The target is a MoaD/ThiS family protein from Lentisphaera.

Target sequence: MNCYHLQYFSLLGDFTKKSSEALNSEAQSPEELYAEIEQIYSFSYDKDKFRVAINDEFSDWNTALNDGDRIVFIPPVAGG

Starting nanobody, numbered sequentially along the chain: EVQLVESGGGLVQAGGSLRLSCVASGITIGTHLMAWYRQPPGNERDWVATIFGRGTDPADSVKGRFTVSRDNAKNTLYLQMNSLEPEDTATYYCWDLENEIWGQGTLVTVSS

This is the structural model for those sequences.
Amino acid sequence: MNCYHLQYFSLLGDFTKKSSEALNSEAQSPEELYAEIEQIYSFSYDKDKFRVAINDEFSDWNTALNDGDRIVFIPPVAGG
Amino acid sequence: EVQLVESGGGLVQAGGSLRLSCVASGITIGTHLMAWYRQPPGNERDWVATIFGRGTDPADSVKGRFTVSRDNAKNTLYLQMNSLEPEDTATYYCWDLENEIWGQGTLVTVSS
């Protein structure tokens, strides 16, 4: 069980009704974490439309997550 | 009050280079997730390149020609544009994802 710090922008802010949260999670990768938030907030949106960043660096969807990581799913287009 | 102000645009001949600046005020841009976008005349705004922390991610259409960087001492984001082509003609905007704000844009015109 790790604690992740998520920041939500654009579409994800709309889906979650939050700008950010600290989430306790068993997810080991951004892919797993994204699937978890889809389930928590009852939405479905192709993860491949986003880019992933961990602790201020772009990463792959399968990168190993560590406790305390800050994760951002970067939308393809700013609001509009 | 948070503001982004772009500058450095102008008329340049094809094959030339230009460096755009985006000066932030009211915030420290630090490691913010920021991007450059451009709007060609009569078209939609297109993504150009993103910077987050130390990492950069250019769009395929500008990869190898454009470089995004930032200077935290000047609270400024840069776009270095090399080997410019007429299709690069557009109003260029910087964008701060974390504050969800845009600059007002700077026009770049590339003549053949």

Every structure here, and every verdict on whether a change helps, harms or preserves binding, is computed rather than measured.

Q: The first step makes F52→I/G55→S in the binder's CDR2. The starting design cannot be placed reliably on the target, so neither old residue has known contacts. How does the pair fare?

A: It ranks higher and becomes the running best. A definite binding arrangement emerges, with binder I52 against target A53, D56 and F58. Binder S55 rests on target E57 and hydrogen bonds to the backbone of F58. A compact hydrophobic group and a small polar one plausibly suit this patch, though the credit cannot be divided between them.

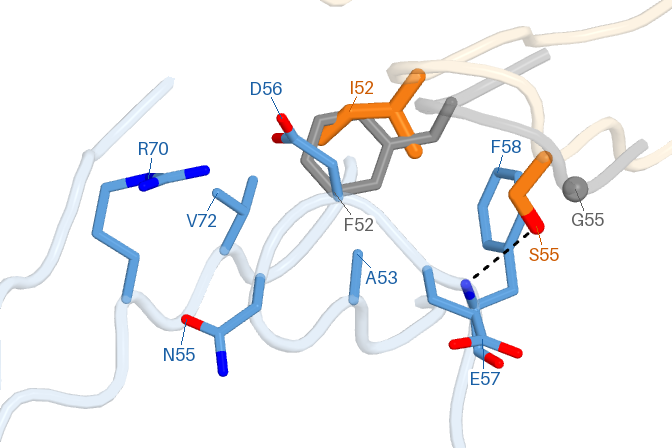
F52→I/G55→S is shown near target A53, D56, E57 and F58, with old side chains in gray, new ones in orange and target residues in blue. These views use one predicted model apiece and draw its polar contacts as dashes; some don't hold up in repeat predictions, and the text doesn't count them.

Q: In CDR2, binder T50 lies against target F58, while binder S55 meets E57 and bonds to the F58 backbone. What comes of T50→W/S55→F?

A: The variant is predicted to bind far more weakly, and its position on the target becomes uncertain. Two large rings may crowd the area around target F58, and phenylalanine lacks serine's hydroxyl. Either change could be responsible.

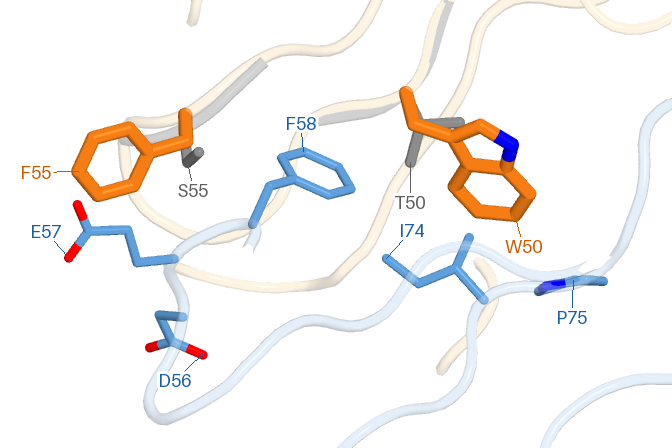
T50→W/S55→F is laid onto the earlier design's pose, beside target D56, E57 and F58.

Q: Binder L33, in CDR1, contacts target F9 and I74, and binder G53, in CDR2, just grazes target D56. What does L33→Y/G53→N do?

A: It ranks about level with the running best, which stays. Y33 keeps both contacts, adds target V72 and hydrogen bonds to D56, while N53 still only grazes D56. Binder I52 gains target E57 and I74, and binder W47 picks up target R51 as binder D57 loses its packing there. These gains and losses may cancel, so extra contacts need not mean a better design.

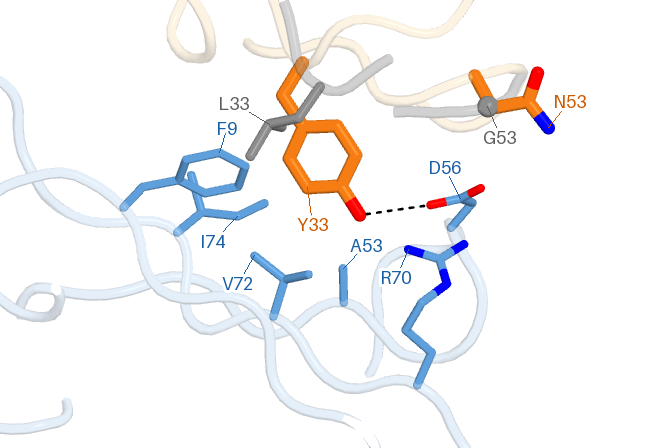
L33→Y/G53→N appears with target F9, D56, V72 and I74.

Q: Binder I52 sits against target A53, D56 and F58, and binder T56, also in CDR2, brushes F58. Where does I52→R/T56→I rank?

A: Far lower, with no dependable placement on the target. Arginine might seem a partner for target D56, but its long, charged side chain may fit poorly beside A53 and F58. The part played by I56 is not separated.

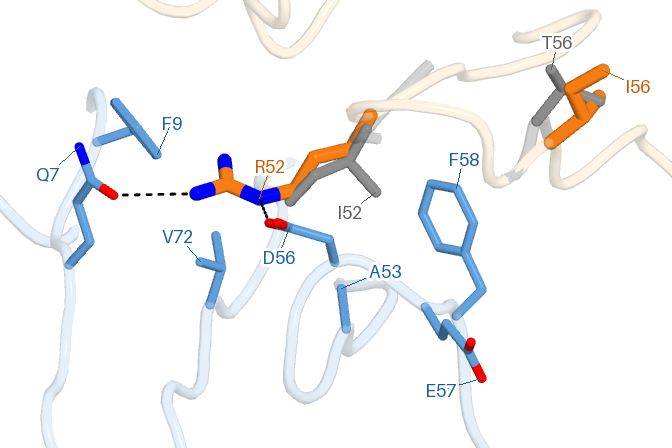
I52→R/T56→I is drawn among target A53, D56, E57 and F58.

Q: In CDR2, binder D57 contacts target R51 and F58 and forms a salt bridge with R51. In CDR3, binder L97 lies on target F9 and P75. How does D57→N/L97→N compare?

A: It is greatly inferior by the score, and the modelled complex is no longer reliable. One asparagine removes the charge facing target R51, and the other puts a polar amide on a hydrophobic surface. Both are plausible costs.

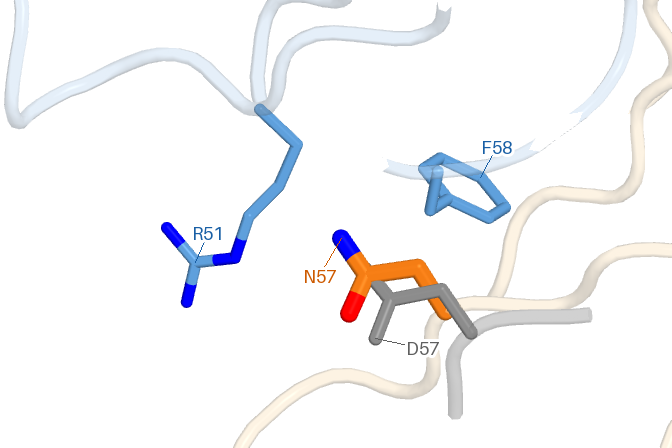
The D57→N change is shown with target R51 and F58.

Q: What happens with S55→R alone, at the binder serine that touches target E57 and bonds to the backbone of F58?

A: This is predicted to diminish binding sharply, leaving no clear docking arrangement. The nearby negative charge of target E57 is apparently not enough to favor arginine. The position probably needs a short side chain that can hydrogen bond to the backbone at close range.

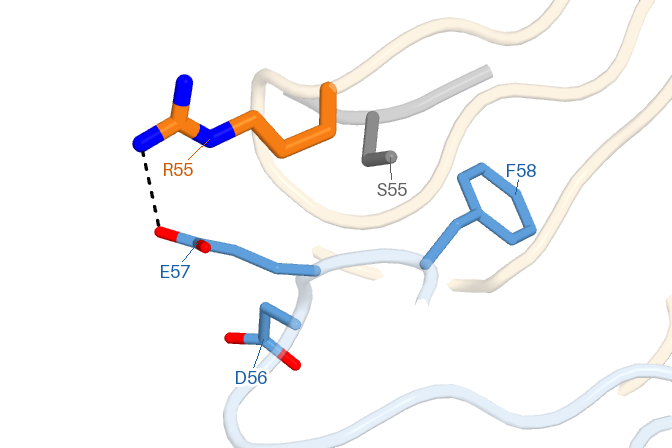
S55→R is seen next to target D56, E57 and F58.

Q: Binder T56 has only a faint contact with target F58, whereas binder L97 rests on target F9 and P75. What is the effect of T56→S/L97→K?

A: The design ranks much worse and cannot be positioned with confidence. Lysine brings a charge to a nonpolar patch, which makes it the likelier cause, although the serine is not tested alone.

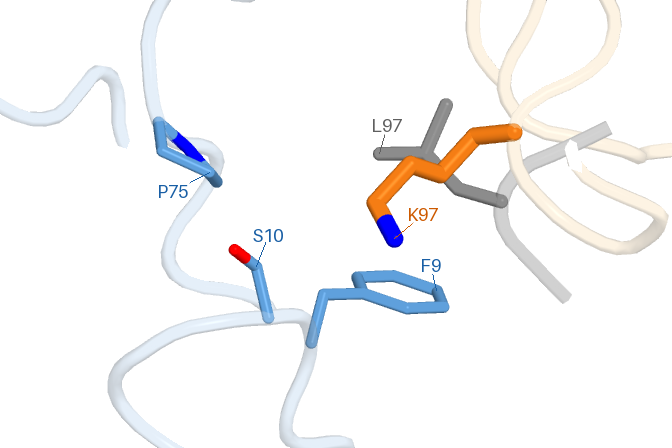
The L97→K change is pictured with target F9, S10 and P75.

Q: And L97→S by itself, again replacing the binder leucine that lies on target F9 and P75?

A: Predicted binding is weaker, though the drop is smaller than in the previous step. The binder again has no settled position. Serine is probably too small and polar to cover the target's phenylalanine and proline rings as leucine does.

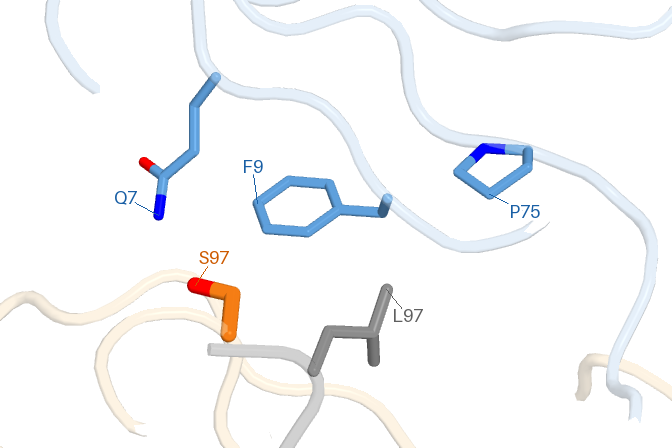
L97→S is displayed beside target Q7, F9 and P75.

Q: This step combines I52→R/D57→S. Binder I52 contacts target A53, D56 and F58, and binder D57 touches F58 and pairs with target R51. What follows?

A: The variant ranks far below the running best, and how it would dock is unclear. It gives up a hydrophobic contact and a salt bridge together. Both arginine variants at binder position 52 fare badly, but each carries a second change, so the blame remains shared.

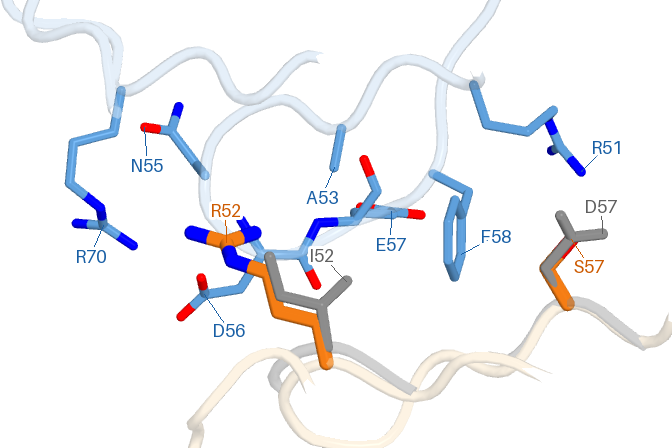
I52→R/D57→S is superimposed on the earlier design's pose, near target R51, A53, D56 and F58.

Q: Binder G53 makes only glancing contact with target D56. How does G53→S turn out?

A: Predicted binding is essentially unchanged, and the running best stays. S53 makes fuller contact with target D56 to no evident benefit. Together with the earlier asparagine, this suggests that the position tolerates a small polar side chain but contributes little.

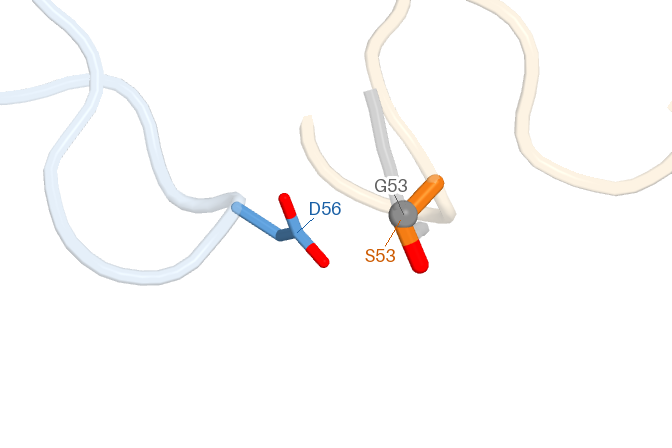
G53→S is shown opposite target D56.

Q: What about G53→I/D57→T, which replaces that same binder glycine beside target D56, along with the binder aspartate that meets target R51 and F58?

A: By the score it is far inferior, and no trustworthy complex emerges. Isoleucine may be awkward beside target D56, and threonine cannot form the salt bridge. Every variant lacking binder D57 has fallen steeply, which points to that charge pair, although the aspartate is never changed alone.

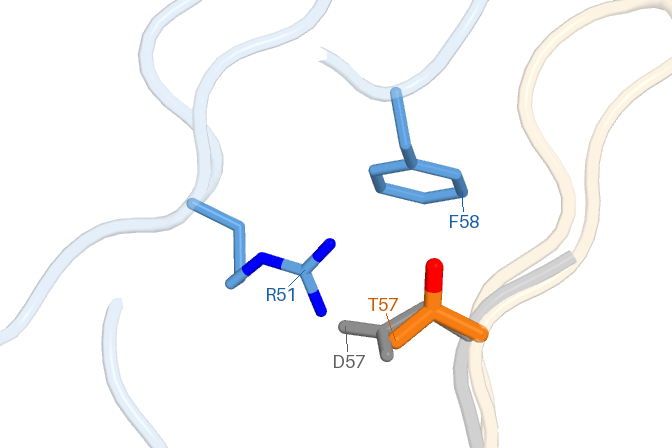
The D57→T change is overlaid on the earlier design's pose, with target R51 and F58.

Q: Binder L33 lies against target F9 and I74. What does L33→I do to the ranking?

A: The design ranks far higher and becomes the running best. I33 touches the same two target residues, so the contacts alone do not explain the gain. Isoleucine branches closer to the backbone, and may fit this hydrophobic surface more snugly or steady CDR1.

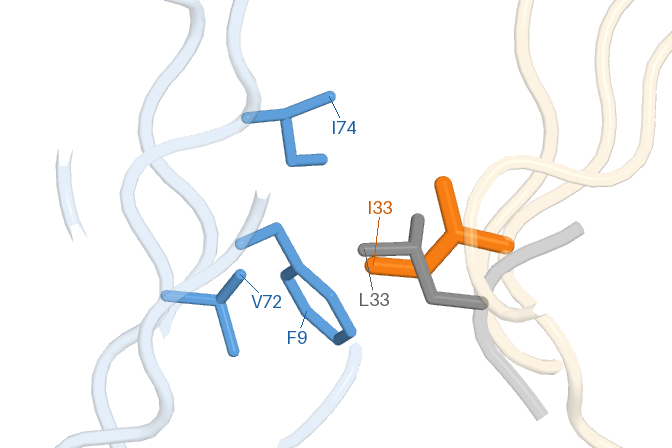
L33→I is drawn with target F9, V72 and I74.

Q: With I33 in place, the next step is I52→N/S55→T. Binder I52 meets target A53, D56 and F58, and binder S55 touches E57 and bonds to the F58 backbone. What is the result?

A: Much weaker binding is predicted, and the placement becomes doubtful. Asparagine makes a hydrophobic position polar. Threonine keeps a hydroxyl but adds a methyl group that could get in the way, and this step cannot separate the two effects.

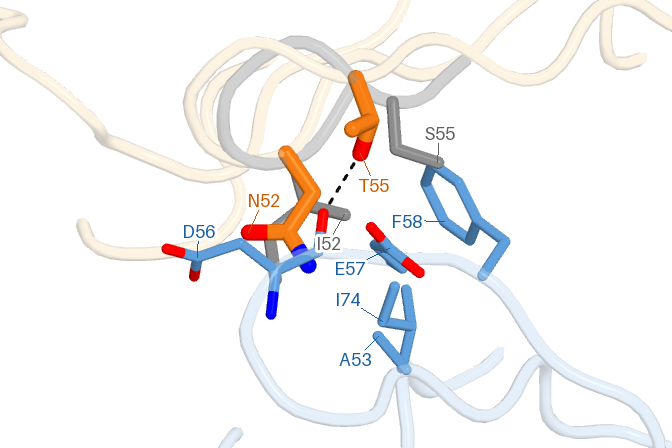
I52→N/S55→T appears alongside target A53, D56, E57 and F58.

Q: How does I52→W perform, putting an aromatic side chain where the binder's isoleucine touches target A53, D56 and F58?

A: It ranks far worse, with no convincing fit to the target. Hydrophobic character alone is apparently not enough, and tryptophan is probably too bulky. The starting design, with phenylalanine here, also lacked a reliable placement.

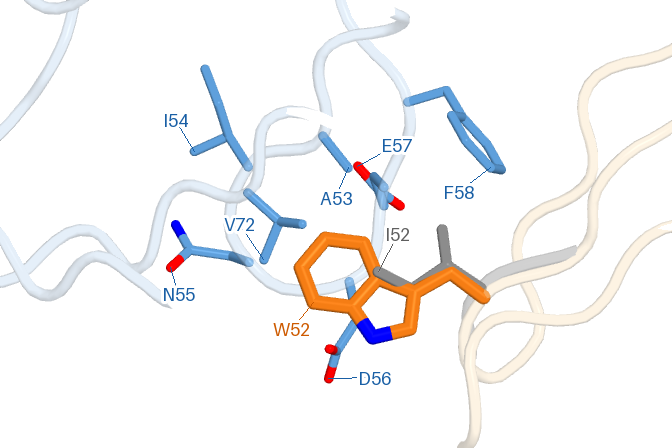
I52→W is set among target A53, D56, E57 and F58.

Q: In CDR3, binder L97 contacts target F9 and P75, and binder E100 lightly touches target S10. How does L97→F/E100→L fare?

A: It ranks lower. F97 keeps both contacts and adds target I74, while L100 has no consistent partner. Binder Y37, in the framework, gains contact with target P76 and A78 and a hydrogen bond to the A78 backbone. The added contacts do not account for the decline. The larger ring may shift the binder, or the glutamate near target S10 may be missed.

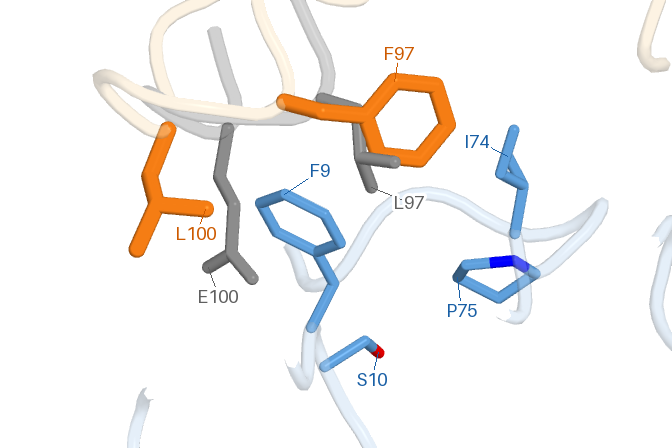
L97→F/E100→L is shown with target F9, S10, I74 and P75.

Q: What does I52→N do on its own, at the binder position facing target A53, D56 and F58?

A: It is predicted to diminish binding greatly, and the docking is again unresolved. This change is therefore enough for a steep fall, which leaves the effect of the earlier S55→T unknown. Asparagine is close to isoleucine in size, so the position probably needs nonpolar character as well as the right bulk.

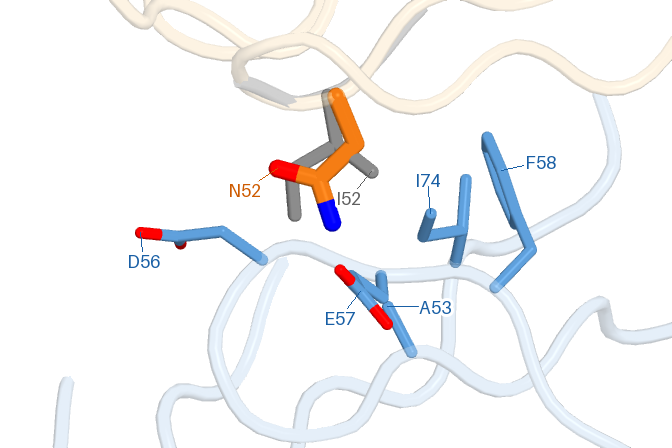
I52→N is pictured near target A53, D56, E57 and F58.

Q: Binder T56, in CDR2, skims target F58, and binder E98, in CDR3, rests against target F9. What comes of T56→V/E98→N?

A: The design is predicted to bind more tightly and becomes the running best. V56 still only skims F58 and N98 still contacts F9, so the contacts offer no clear explanation. Removing a charge beside target F9 may help, as may exchanging threonine's hydroxyl for a methyl near F58, but neither change is isolated.

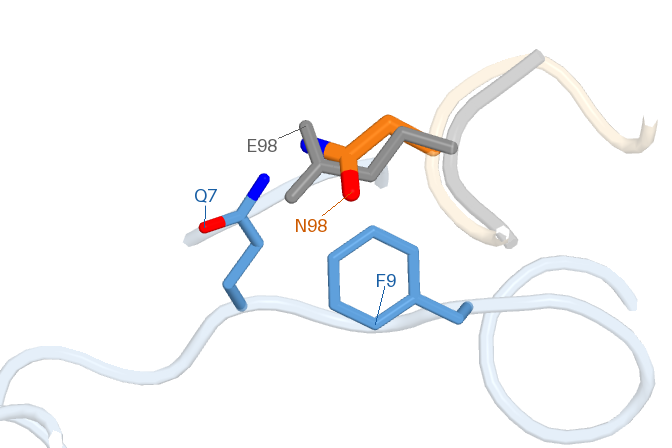
The E98→N change is drawn with target Q7 and F9.

The best design overall carries L33→I/F52→I/G55→S/T56→V/E98→N. It ranks far higher than the start, and its interface is predicted with confidence.

Final sequence: EVQLVESGGGLVQAGGSLRLSCVASGITIGTHIMAWYRQPPGNERDWVATIIGRSVDPADSVKGRFTVSRDNAKNTLYLQMNSLEPEDTATYYCWDLNNEIWGQGTLVTVSS

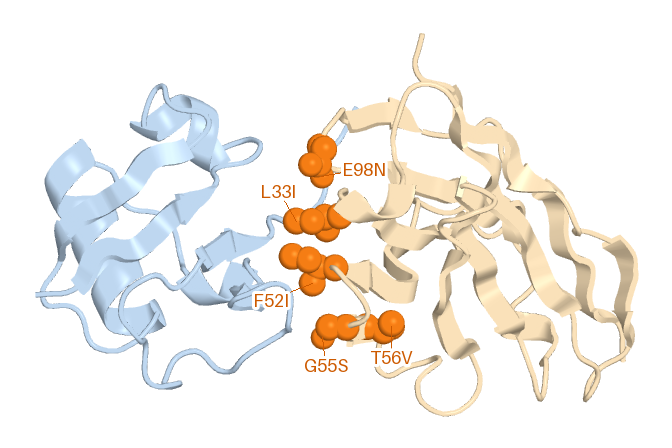
The whole final complex is shown with the target in pale blue, the binder in pale orange and the side chains that differ from the start as orange spheres.

On the target's hydrophobic surface at F9, I74 and P75, the predictions favor branched aliphatic side chains: isoleucine at binder position 33 and leucine at 97, with a neutral N98 alongside. Binder E100 hydrogen bonds to target S10 in the final model. Binder Y37, W95 and W102 gather around target V77, though none of the three is varied.

Around target F58, the predictions favor a closely fitted CDR2. Binder position 52 calls for a medium-sized hydrophobic residue such as isoleucine, and 55 for a small serine that bonds to the F58 backbone. Aspartate at 57 appears to be needed opposite target R51. Binder T50 also contacts F58, while V56 lies at the margin and position 53 accepts glycine or a small polar residue.

The predictions argue against bulky or polar residues at binder position 52, large ones at 55, polar or charged ones at 97, and probably any loss of the negative charge at 57. They give no reward for simply adding contacts, or for placing arginine near the target's acidic D56 and E57.